# Recognition of a DnaA N-terminal domain-containing protein by an antibody Fv

## The starting design

The target was a DnaA N-terminal domain-containing protein from Rickettsieae, and the binder was an antibody Fv. All structures and effects described here came from computational prediction, and no binding was measured. Residues are numbered sequentially along each chain, not by an antibody scheme.

Target sequence: MNLSKQLSSSSTWYKVRESLIKSDGQAIDKSWFSKLEVINEDSVNKKIFIKTKTEFEDSYIRENYLKDLESSFKAQGFSFELVKFSNFNKI

Starting design: VH: QVQLQQSGPRLVRPSQTLSLTCAISGDSITSDYSDSSWIRQSPSRGLEWLGRTLPGETWTNDYAVSVKSRITVNPDTSRNQFTLQLNSVTPEDTALYYCARADLSDDGPFGHAFEYWGQGTLVTVSS VL: QSALTQPASVSGSPGQSITISCTGTSSEVGSLPNANWYQQHPDKAPKVLLYEVSKRPSGVSSRFSGSKSGNTASLTISGLQAEDQADYHCSSLARKGGYVFGGGTKLTVL

Predicted complex (target, then binder):
Amino acid sequence: MNLSKQLSSSSTWYKVRESLIKSDGQAIDKSWFSKLEVINEDSVNKKIFIKTKTEFEDSYIRENYLKDLESSFKAQGFSFELVKFSNFNKI
Amino acid sequence: QVQLQQSGPRLVRPSQTLSLTCAISGDSITSDYSDSSWIRQSPSRGLEWLGRTLPGETWTNDYAVSVKSRITVNPDTSRNQFTLQLNSVTPEDTALYYCARADLSDDGPFGHAFEYWGQGTLVTVSS
Amino acid sequence: QSALTQPASVSGSPGQSITISCTGTSSEVGSLPNANWYQQHPDKAPKVLLYEVSKRPSGVSSRFSGSKSGNTASLTISGLQAEDQADYHCSSLARKGGYVFGGGTKLTVL
């Protein structure tokens, strides 16, 4: 299964991204949100799990954009979890 | 080797438009996640980021609040360069102007810091 | 006013250590999770010295180190040399996009 194609076709993540572009602008989205990887979607409980590729991105997004993410997910009836970055979590 | 070469006039009269060009060699202006920025420096204000253009399906421009109403940054992909236009200048816009580039990707060797800088152009707005 | 505050000048003697502070004074920069430092010699463009608080690019001497505590980032220069006489600028990403710079610090080596 091609996870990136499956995740990129998710209407919820796409709508969350559109909402973030509207609230934060395309420059912020390109710098931060476009790089987030959706690693799991629980459609039954309406929860999406996302992660960053680097520890720096994890720290920066948590400090600056966590409320923006929360608001954008809530508008779609979803919650989210930004999975804490770990250097040993390579898979 | 990436190099940034600036050009443009050094004297501009008040109320006119300041226009500068930055030519890029050794890399493409369209490189994904590239940040093509203008930064100026004056004794009274130090370094001041003015704005940028970012490549994409559509180009994204992002400007400092202090100049947002007067600034345009335009890419020119055919000449591999980008320009600054700052309208309605006053003597307060007298500064040393730099173009600079950063790599915003996860693989950027300097994080989001500006790795490459032009030589600088001292622009005087005389009245 | 700049969102980042630096001392206007600092001085030291050869062989000493000095520290230059950079304090975030607005919500625009938060706790400075990404503080960058540039060194600028007269008539030269700025050069990256440190990024992401403490990361040192290849070719930058280990005499330069960075740290952060609270809303203040610090650049420490150990074993001060005459060639370290320069202007030093801190910068940060801005929460709303783009960059903010401090006012700069002139280091004099006596």

The Fv sat against a mostly helical surface, with its heavy chain gathered around two lysines. Target Lys30 formed a salt bridge with heavy Asp32, a hydrogen bond with the backbone of heavy Pro55, and packing contacts with heavy Tyr33 and Leu54. Target Lys35 met heavy Tyr33, Asp106 and the backbone of heavy Leu104. Heavy Thr60 lay against target Gln26 and Ala27.

Target Trp32, Phe56 and Tyr60 formed an aromatic patch, covered by heavy His112 and light Pro33, Asn34, Glu52 and Leu93. Light Ser31 hydrogen-bonded to target Glu63, and light Arg95 to target Asn64 and Tyr65. Each mutant was compared with the baseline, the best design up to that point.

## Heavy Thr60Tyr

Heavy Thr60, in CDR-H2, hydrogen-bonded to target Gln26 and rested against it and Ala27. Tyrosine was predicted to improve binding, and the mutant became the baseline.

The ring gave up the hydrogen bond but kept both packing partners and also reached target Lys30. This broader coverage probably outweighed the losses, which included the contacts of heavy Asp62 with target Ala27 and heavy Asp106 with target Lys53.

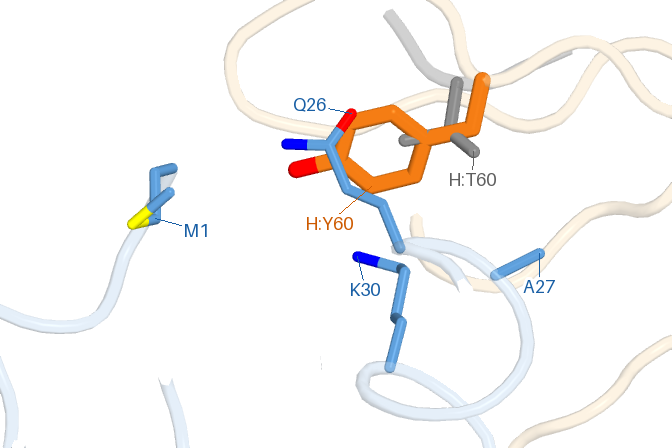
Heavy Thr60Tyr, with the old side chain in gray, the new one in orange, and target Met1, Gln26, Ala27 and Lys30 in blue. Throughout, dashed lines are the polar contacts of just the one model drawn; the text counts only contacts that most of the models share.

## Heavy Glu57Asp/Asp106Ser

Heavy Glu57, in CDR-H2, touched target Met1 and Asn2. Heavy Asp106, in CDR-H3, formed a salt bridge with target Lys35 but lay close to the like-charged target Glu57. Predicted affinity increased, and both mutations joined the baseline.

The shorter heavy Asp57 only grazed target Gln26, while heavy Ser106 packed against target Lys53 and hydrogen-bonded to target Glu57. Turning a repulsion into a hydrogen bond may have been worth more than the salt bridge, although this mutant alone could not apportion the credit.

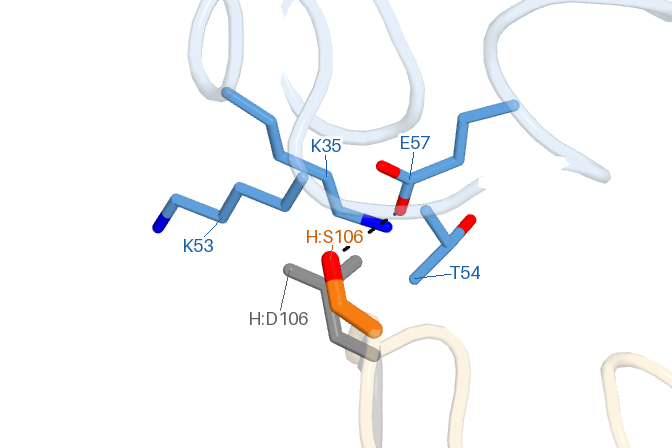
Heavy Asp106Ser with target Lys35, Lys53, Thr54 and Glu57.

## Heavy Asp35Phe/light Pro33Ser

Heavy Asp35, in CDR-H1, had no persistent target contact, whereas light Pro33, in CDR-L1, lay against target Tyr60 and Glu63. The pair was predicted to be deleterious and was dropped.

Heavy Phe35 touched target Lys30, which heavy Tyr60 no longer reached. Light Ser33 hydrogen-bonded to target Glu63 but lacked the proline's packing. Either change could have contributed to the decline.

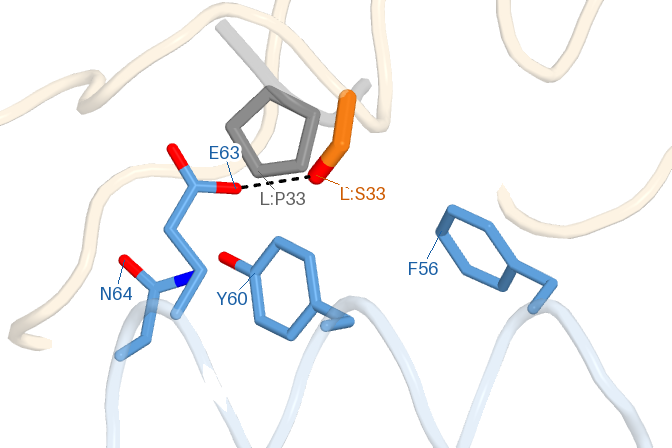
Light Pro33Ser with target Phe56, Tyr60, Glu63 and Asn64.

## Heavy Tyr33Asp/Gly56Tyr

Heavy Tyr33, in CDR-H1, spanned target Lys30 and Lys35, and heavy Gly56, in CDR-H2, just brushed target Lys30. This mutant was expected to be a much weaker binder, so the baseline stood.

Heavy Asp33 formed a salt bridge with target Lys30. Heavy Tyr56 packed against target Met1, Asp29 and Lys30 and hydrogen-bonded to target Arg17 and Asp29. However, heavy Leu54 and Tyr60 both lost their hold on target Lys30. The new contacts apparently could not replace the original packing around the lysines.

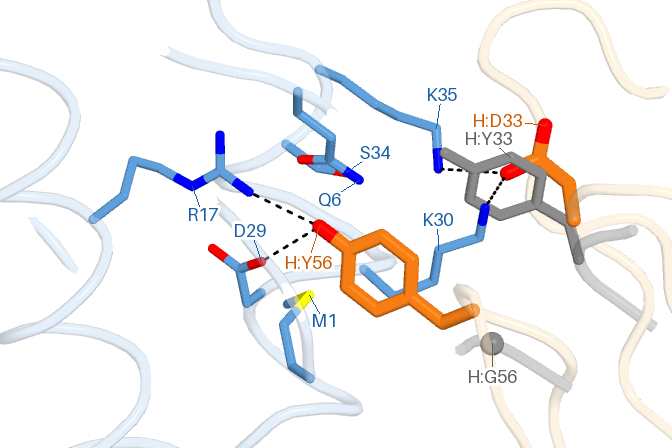
Heavy Tyr33Asp/Gly56Tyr with target residues including Met1, Arg17, Asp29, Lys30 and Lys35.

## Heavy Arg52Ile/light Ser31His

Heavy Arg52, in CDR-H2, made only glancing contact with target Ala27. Light Ser31, in CDR-L1, hydrogen-bonded to target Glu63 through both backbone and side chain. Predicted affinity decreased sharply, and neither mutation was kept.

Light His31 preserved those bonds, but heavy Ile52 had no stable target contact and heavy Leu54 came away from target Ala27. The arginine may have supported the shape of CDR-H2, though the contacts hardly explained so large an effect.

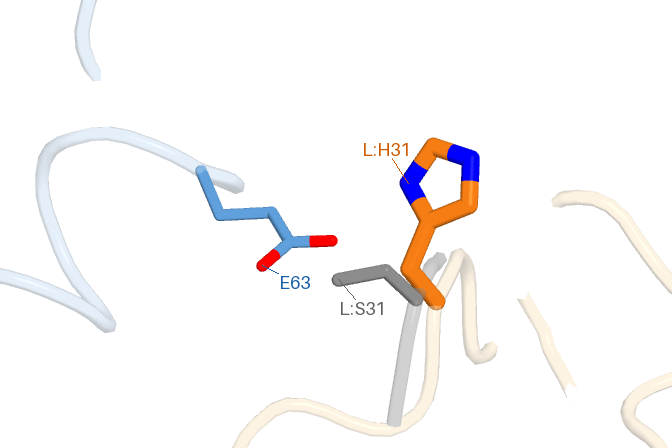
Light Ser31His with target Glu63.

## Heavy Pro55Trp/Tyr60Gln

In CDR-H2, the backbone of heavy Pro55 hydrogen-bonded to target Lys30, and heavy Tyr60 covered target Gln26, Ala27 and Lys30. Replacing both was predicted to impair binding severely, and the baseline was retained.

The mutant could not be placed reliably on the target, so its contacts were unknown. Exchanging a rigid proline for a bulky residue while removing the tyrosine ring may have unsettled the loop's fit.

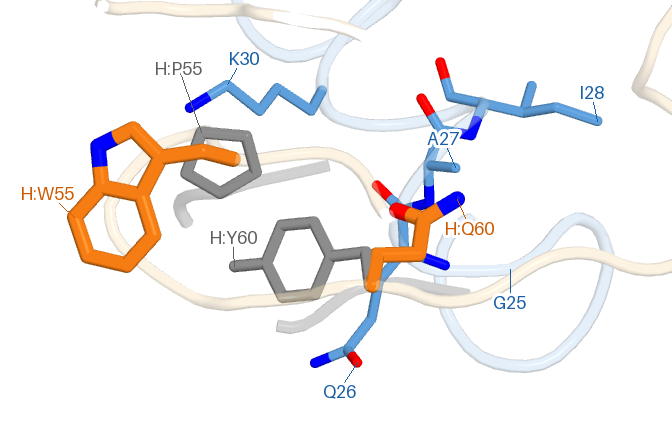
Heavy Pro55Trp/Tyr60Gln laid onto the baseline pose, with target Gly25, Gln26, Ala27, Ile28 and Lys30.

## Heavy Gly56Asp/light Glu52Met

Heavy Gly56 lay at the fringe of target Lys30, and light Glu52, in CDR-L2, leaned on target Phe56. The combination was predicted to be strongly deleterious and was set aside.

Heavy Asp56 packed against target Met1 and Lys30 and formed a salt bridge with the lysine, while light Met52 still touched target Phe56. These seemingly favorable contacts did not account for the result. One possibility was that the loop needed a backbone geometry that glycine adopts most easily.

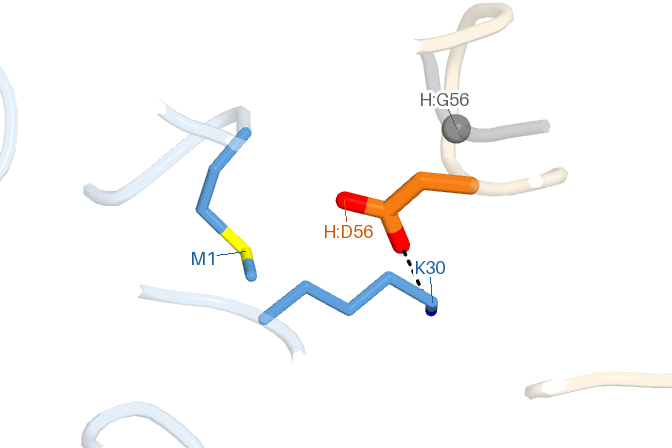
Heavy Gly56Asp with target Met1 and Lys30.

## Heavy Gly56Tyr

Here heavy Gly56, with its marginal contact to target Lys30, was changed alone. Tyrosine was predicted to impair binding, and the glycine stayed.

The ring lay against target Gln26, Asp29 and Lys30 and hydrogen-bonded to the aspartate, but heavy Tyr60 lost its contact with the lysine. A side chain here probably disturbed the loop's existing fit. The decline was smaller than for heavy Tyr33Asp/Gly56Tyr, suggesting that Tyr33Asp had carried a cost of its own.

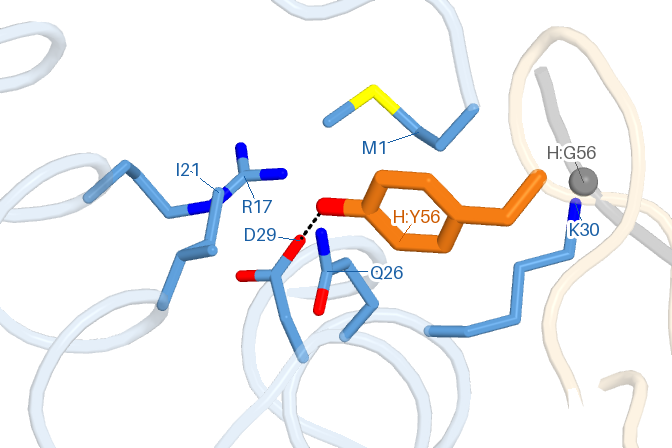
Heavy Gly56Tyr with target Met1, Arg17, Ile21, Gln26, Asp29 and Lys30.

## Heavy Asp35Phe

Heavy Asp35, which had no regular partner on the target, was also mutated by itself. The mutant was expected to be a weaker binder and was not carried forward.

Heavy Phe35 made no lasting target contact either. Elsewhere, heavy Asp62 regained target Ala27 and light Arg95 gained a hydrogen bond to target Asn64, neither of which explained a decline. The cost may have been indirect, with the bulky ring altering how CDR-H1 sat.

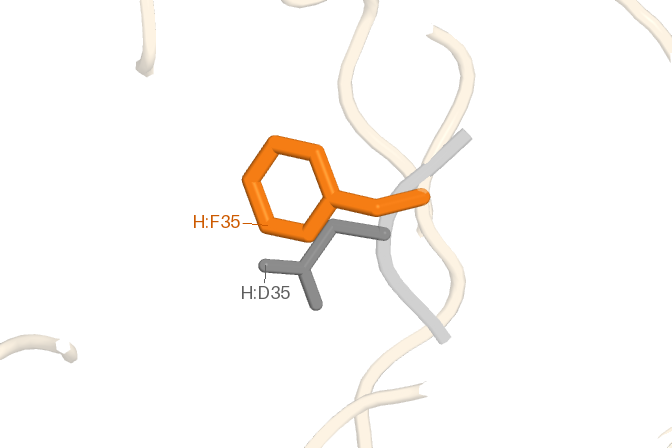
Heavy Asp35Phe, with no target residue near enough to be drawn.

## Heavy Tyr33Ser

The ring of heavy Tyr33 rested on target Lys30 and Lys35. With serine in its place, predicted affinity decreased greatly, leaving the baseline unchanged.

Heavy Ser33 held neither lysine. The long hydrocarbon stem of lysine packs well against an aromatic ring, and loss of that surface was a likely reason why both the serine and the aspartate mutants fared so poorly.

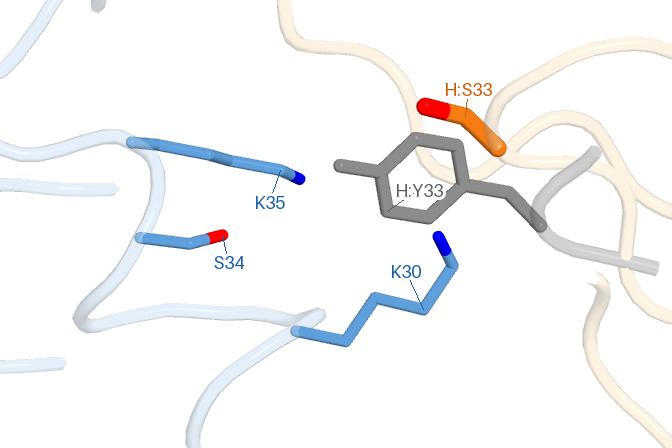
Heavy Tyr33Ser with target Lys30, Ser34 and Lys35.

## Heavy Ser36Trp/Ser105Asp

Heavy Ser36, in CDR-H1, made no consistent target contact, and heavy Ser105, in CDR-H3, skimmed target Lys35. Together the mutations were predicted to be highly deleterious, and both were discarded.

Heavy Asp105 formed a salt bridge with target Lys35 but approached the negative charge of target Glu57, and heavy Ser106 slipped off target Lys53. Heavy Trp36 found no target partner. Repulsion, crowding within the Fv by the tryptophan, or both could have been responsible.

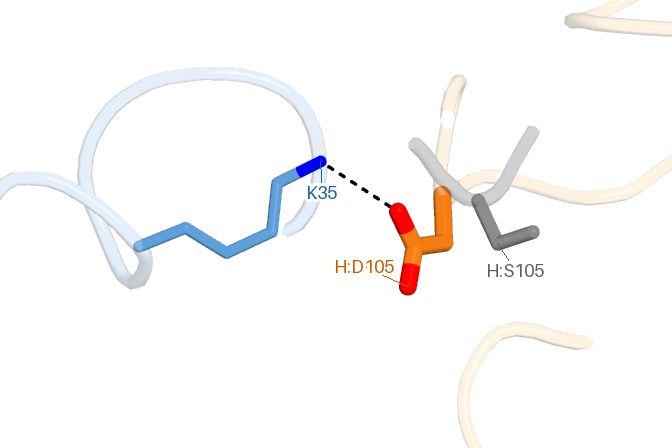
Heavy Ser105Asp with target Lys35.

## Heavy Ser106Asp

Heavy Ser106 touched target Lys53 and hydrogen-bonded to target Glu57. Restoring the original aspartate, with heavy Asp57 still in place, was predicted to impair binding, so serine remained.

Heavy Asp106 recovered its salt bridge with target Lys35 and its packing against target Thr54, but again sat near target Glu57. This reversion isolated a predicted benefit of the serine, most likely because a neutral hydroxyl could bond to the glutamate that a carboxylate repelled.

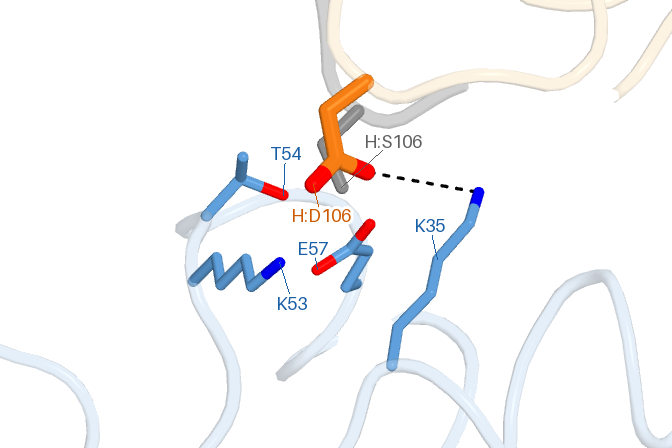
Heavy Ser106Asp with target Lys35, Lys53, Thr54 and Glu57.

## Heavy Ser106Thr/light Glu52Arg

Heavy Ser106 engaged target Lys53 and Glu57, while light Glu52 lay against target Phe56. The double mutant was expected to be a far weaker binder and was not adopted.

Heavy Thr106 kept the hydrogen bond but packed against target Trp32 and Glu57 instead of Lys53, and light Arg52 stayed on target Phe56. Contacts shifted widely: heavy His112 gained a hydrogen bond to target Ser31, heavy Leu104 lost its bond to target Lys35, and heavy Tyr60 left target Lys30. The added methyl group or the reversed charge may have nudged the whole Fv.

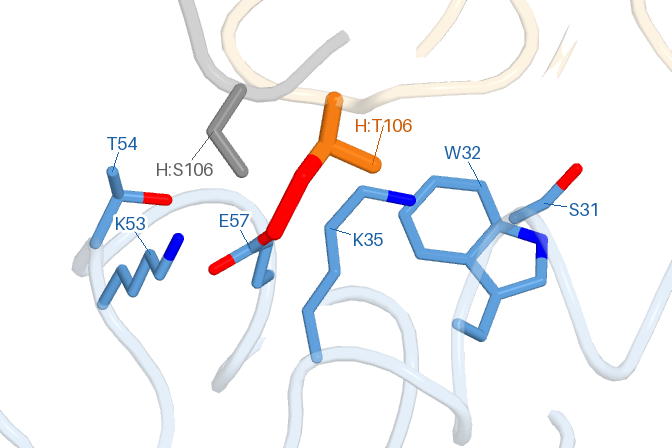
Heavy Ser106Thr with target Ser31, Trp32, Lys35, Lys53, Thr54 and Glu57.

## Heavy Asp32Arg/light Ser31Asp

Heavy Asp32, in CDR-H1, formed a salt bridge with target Lys30, and light Ser31 hydrogen-bonded to target Glu63. These mutations were predicted to impair binding greatly, and the baseline held.

No trustworthy arrangement of the complex emerged. Judging from the baseline, each mutation would have brought like charges together, arginine beside lysine and aspartate beside glutamate, though their effects could not be separated.

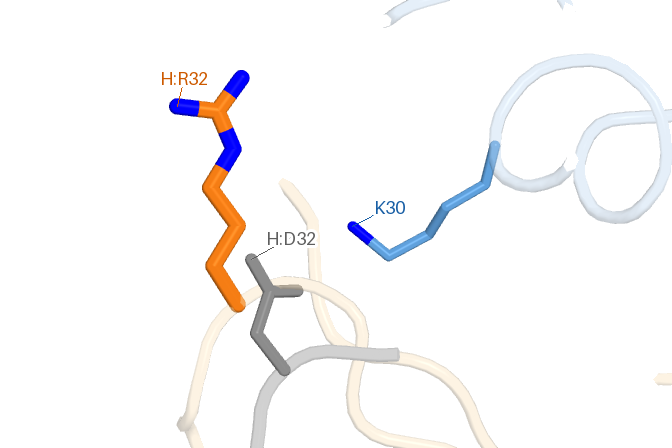
Heavy Asp32Arg with target Lys30.

## Light Pro33Met

Light Pro33 sat against target Tyr60 and Glu63. Methionine was predicted to be about neutral, and proline was kept.

Light Met33 retained both contacts and extended to target Phe56 and Ser59. The extra packing may have been offset by the cost of ordering a flexible side chain and giving up proline's rigidity.

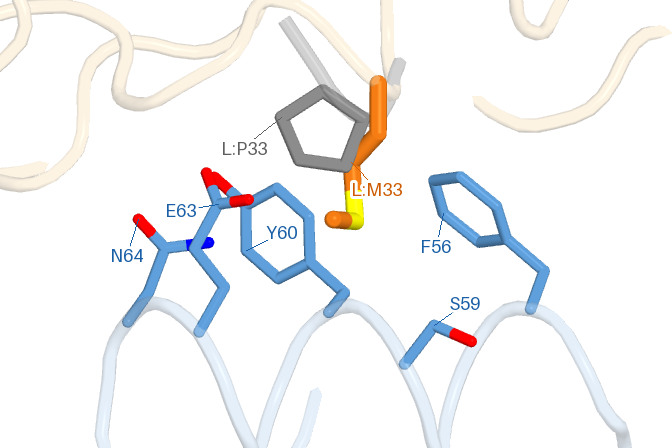
Light Pro33Met with target Phe56, Ser59, Tyr60, Glu63 and Asn64.

## Heavy Asp32Gln/Ser105Glu

Heavy Asp32 paired with the charge of target Lys30, while heavy Ser105 scarcely reached target Lys35. Predicted affinity decreased, and the mutant was dropped.

Heavy Gln32 offered target Lys30 a backbone hydrogen bond in place of the salt bridge, and heavy Glu105 still only grazed target Lys35. Packing was also lost between heavy Leu54 and target Lys30, and between light Pro33 and target Glu63. The missing charge pair was a plausible cause, but it was not isolated.

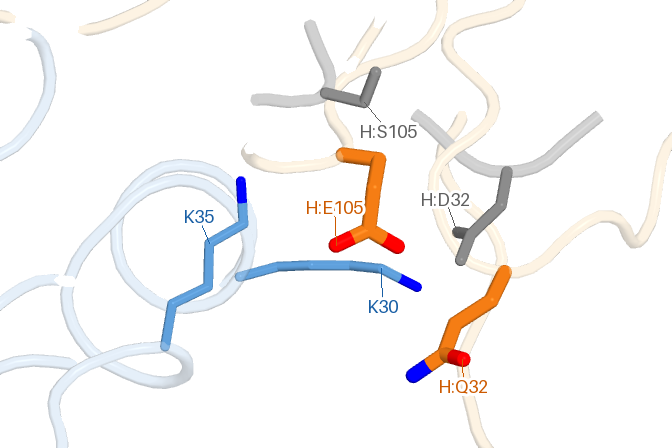
Heavy Asp32Gln/Ser105Glu with target Lys30 and Lys35.

## The final design: heavy Glu57Asp/Thr60Tyr/Asp106Ser

The best design carried these three heavy-chain mutations and an unchanged light chain. Its interface was modelled with confidence, and it was expected to be a much stronger binder than the starting design.

Final design: VH: QVQLQQSGPRLVRPSQTLSLTCAISGDSITSDYSDSSWIRQSPSRGLEWLGRTLPGDTWYNDYAVSVKSRITVNPDTSRNQFTLQLNSVTPEDTALYYCARADLSSDGPFGHAFEYWGQGTLVTVSS VL: QSALTQPASVSGSPGQSITISCTGTSSEVGSLPNANWYQQHPDKAPKVLLYEVSKRPSGVSSRFSGSKSGNTASLTISGLQAEDQADYHCSSLARKGGYVFGGGTKLTVL

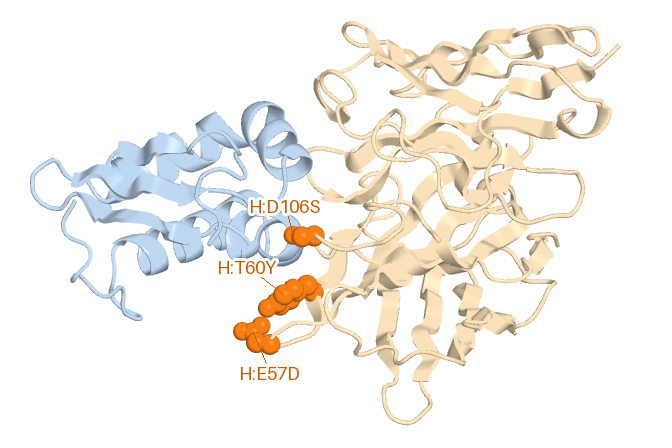
The final complex, with the target in pale blue, the binder in pale orange and the side chains that differ from the start as orange spheres.

## What this target wants from a binder

The predictions favored enclosing target Lys30 with aromatic rings at heavy positions 33 and 60 and an acid at heavy 32, alongside the original heavy Leu54, Pro55 and Gly56. Near target Lys35 and Glu57, they preferred a small, neutral hydrogen-bonding residue, serine, at heavy 106. The separate value of heavy Asp57 remained unknown.

In the favored design, heavy His112 and light Pro33, Asn34, Glu52 and Leu93 covered the target's aromatic patch, and another nonpolar residue, methionine, was tolerated at light 33. Light Ser31 hydrogen-bonded to target Glu63, while light Arg95 engaged target Asn64 and Tyr65 and formed a salt bridge with target Asp68.

The predictions argued against a small residue at heavy 33, a bulky ring at heavy 35 and an acid close to target Glu57. Every mutant that replaced heavy Gly56 or Asp32 also fared worse, although most carried a second mutation. New salt bridges and extra contacts were unreliable guides to predicted affinity, especially when they came at the expense of packing around target Lys30.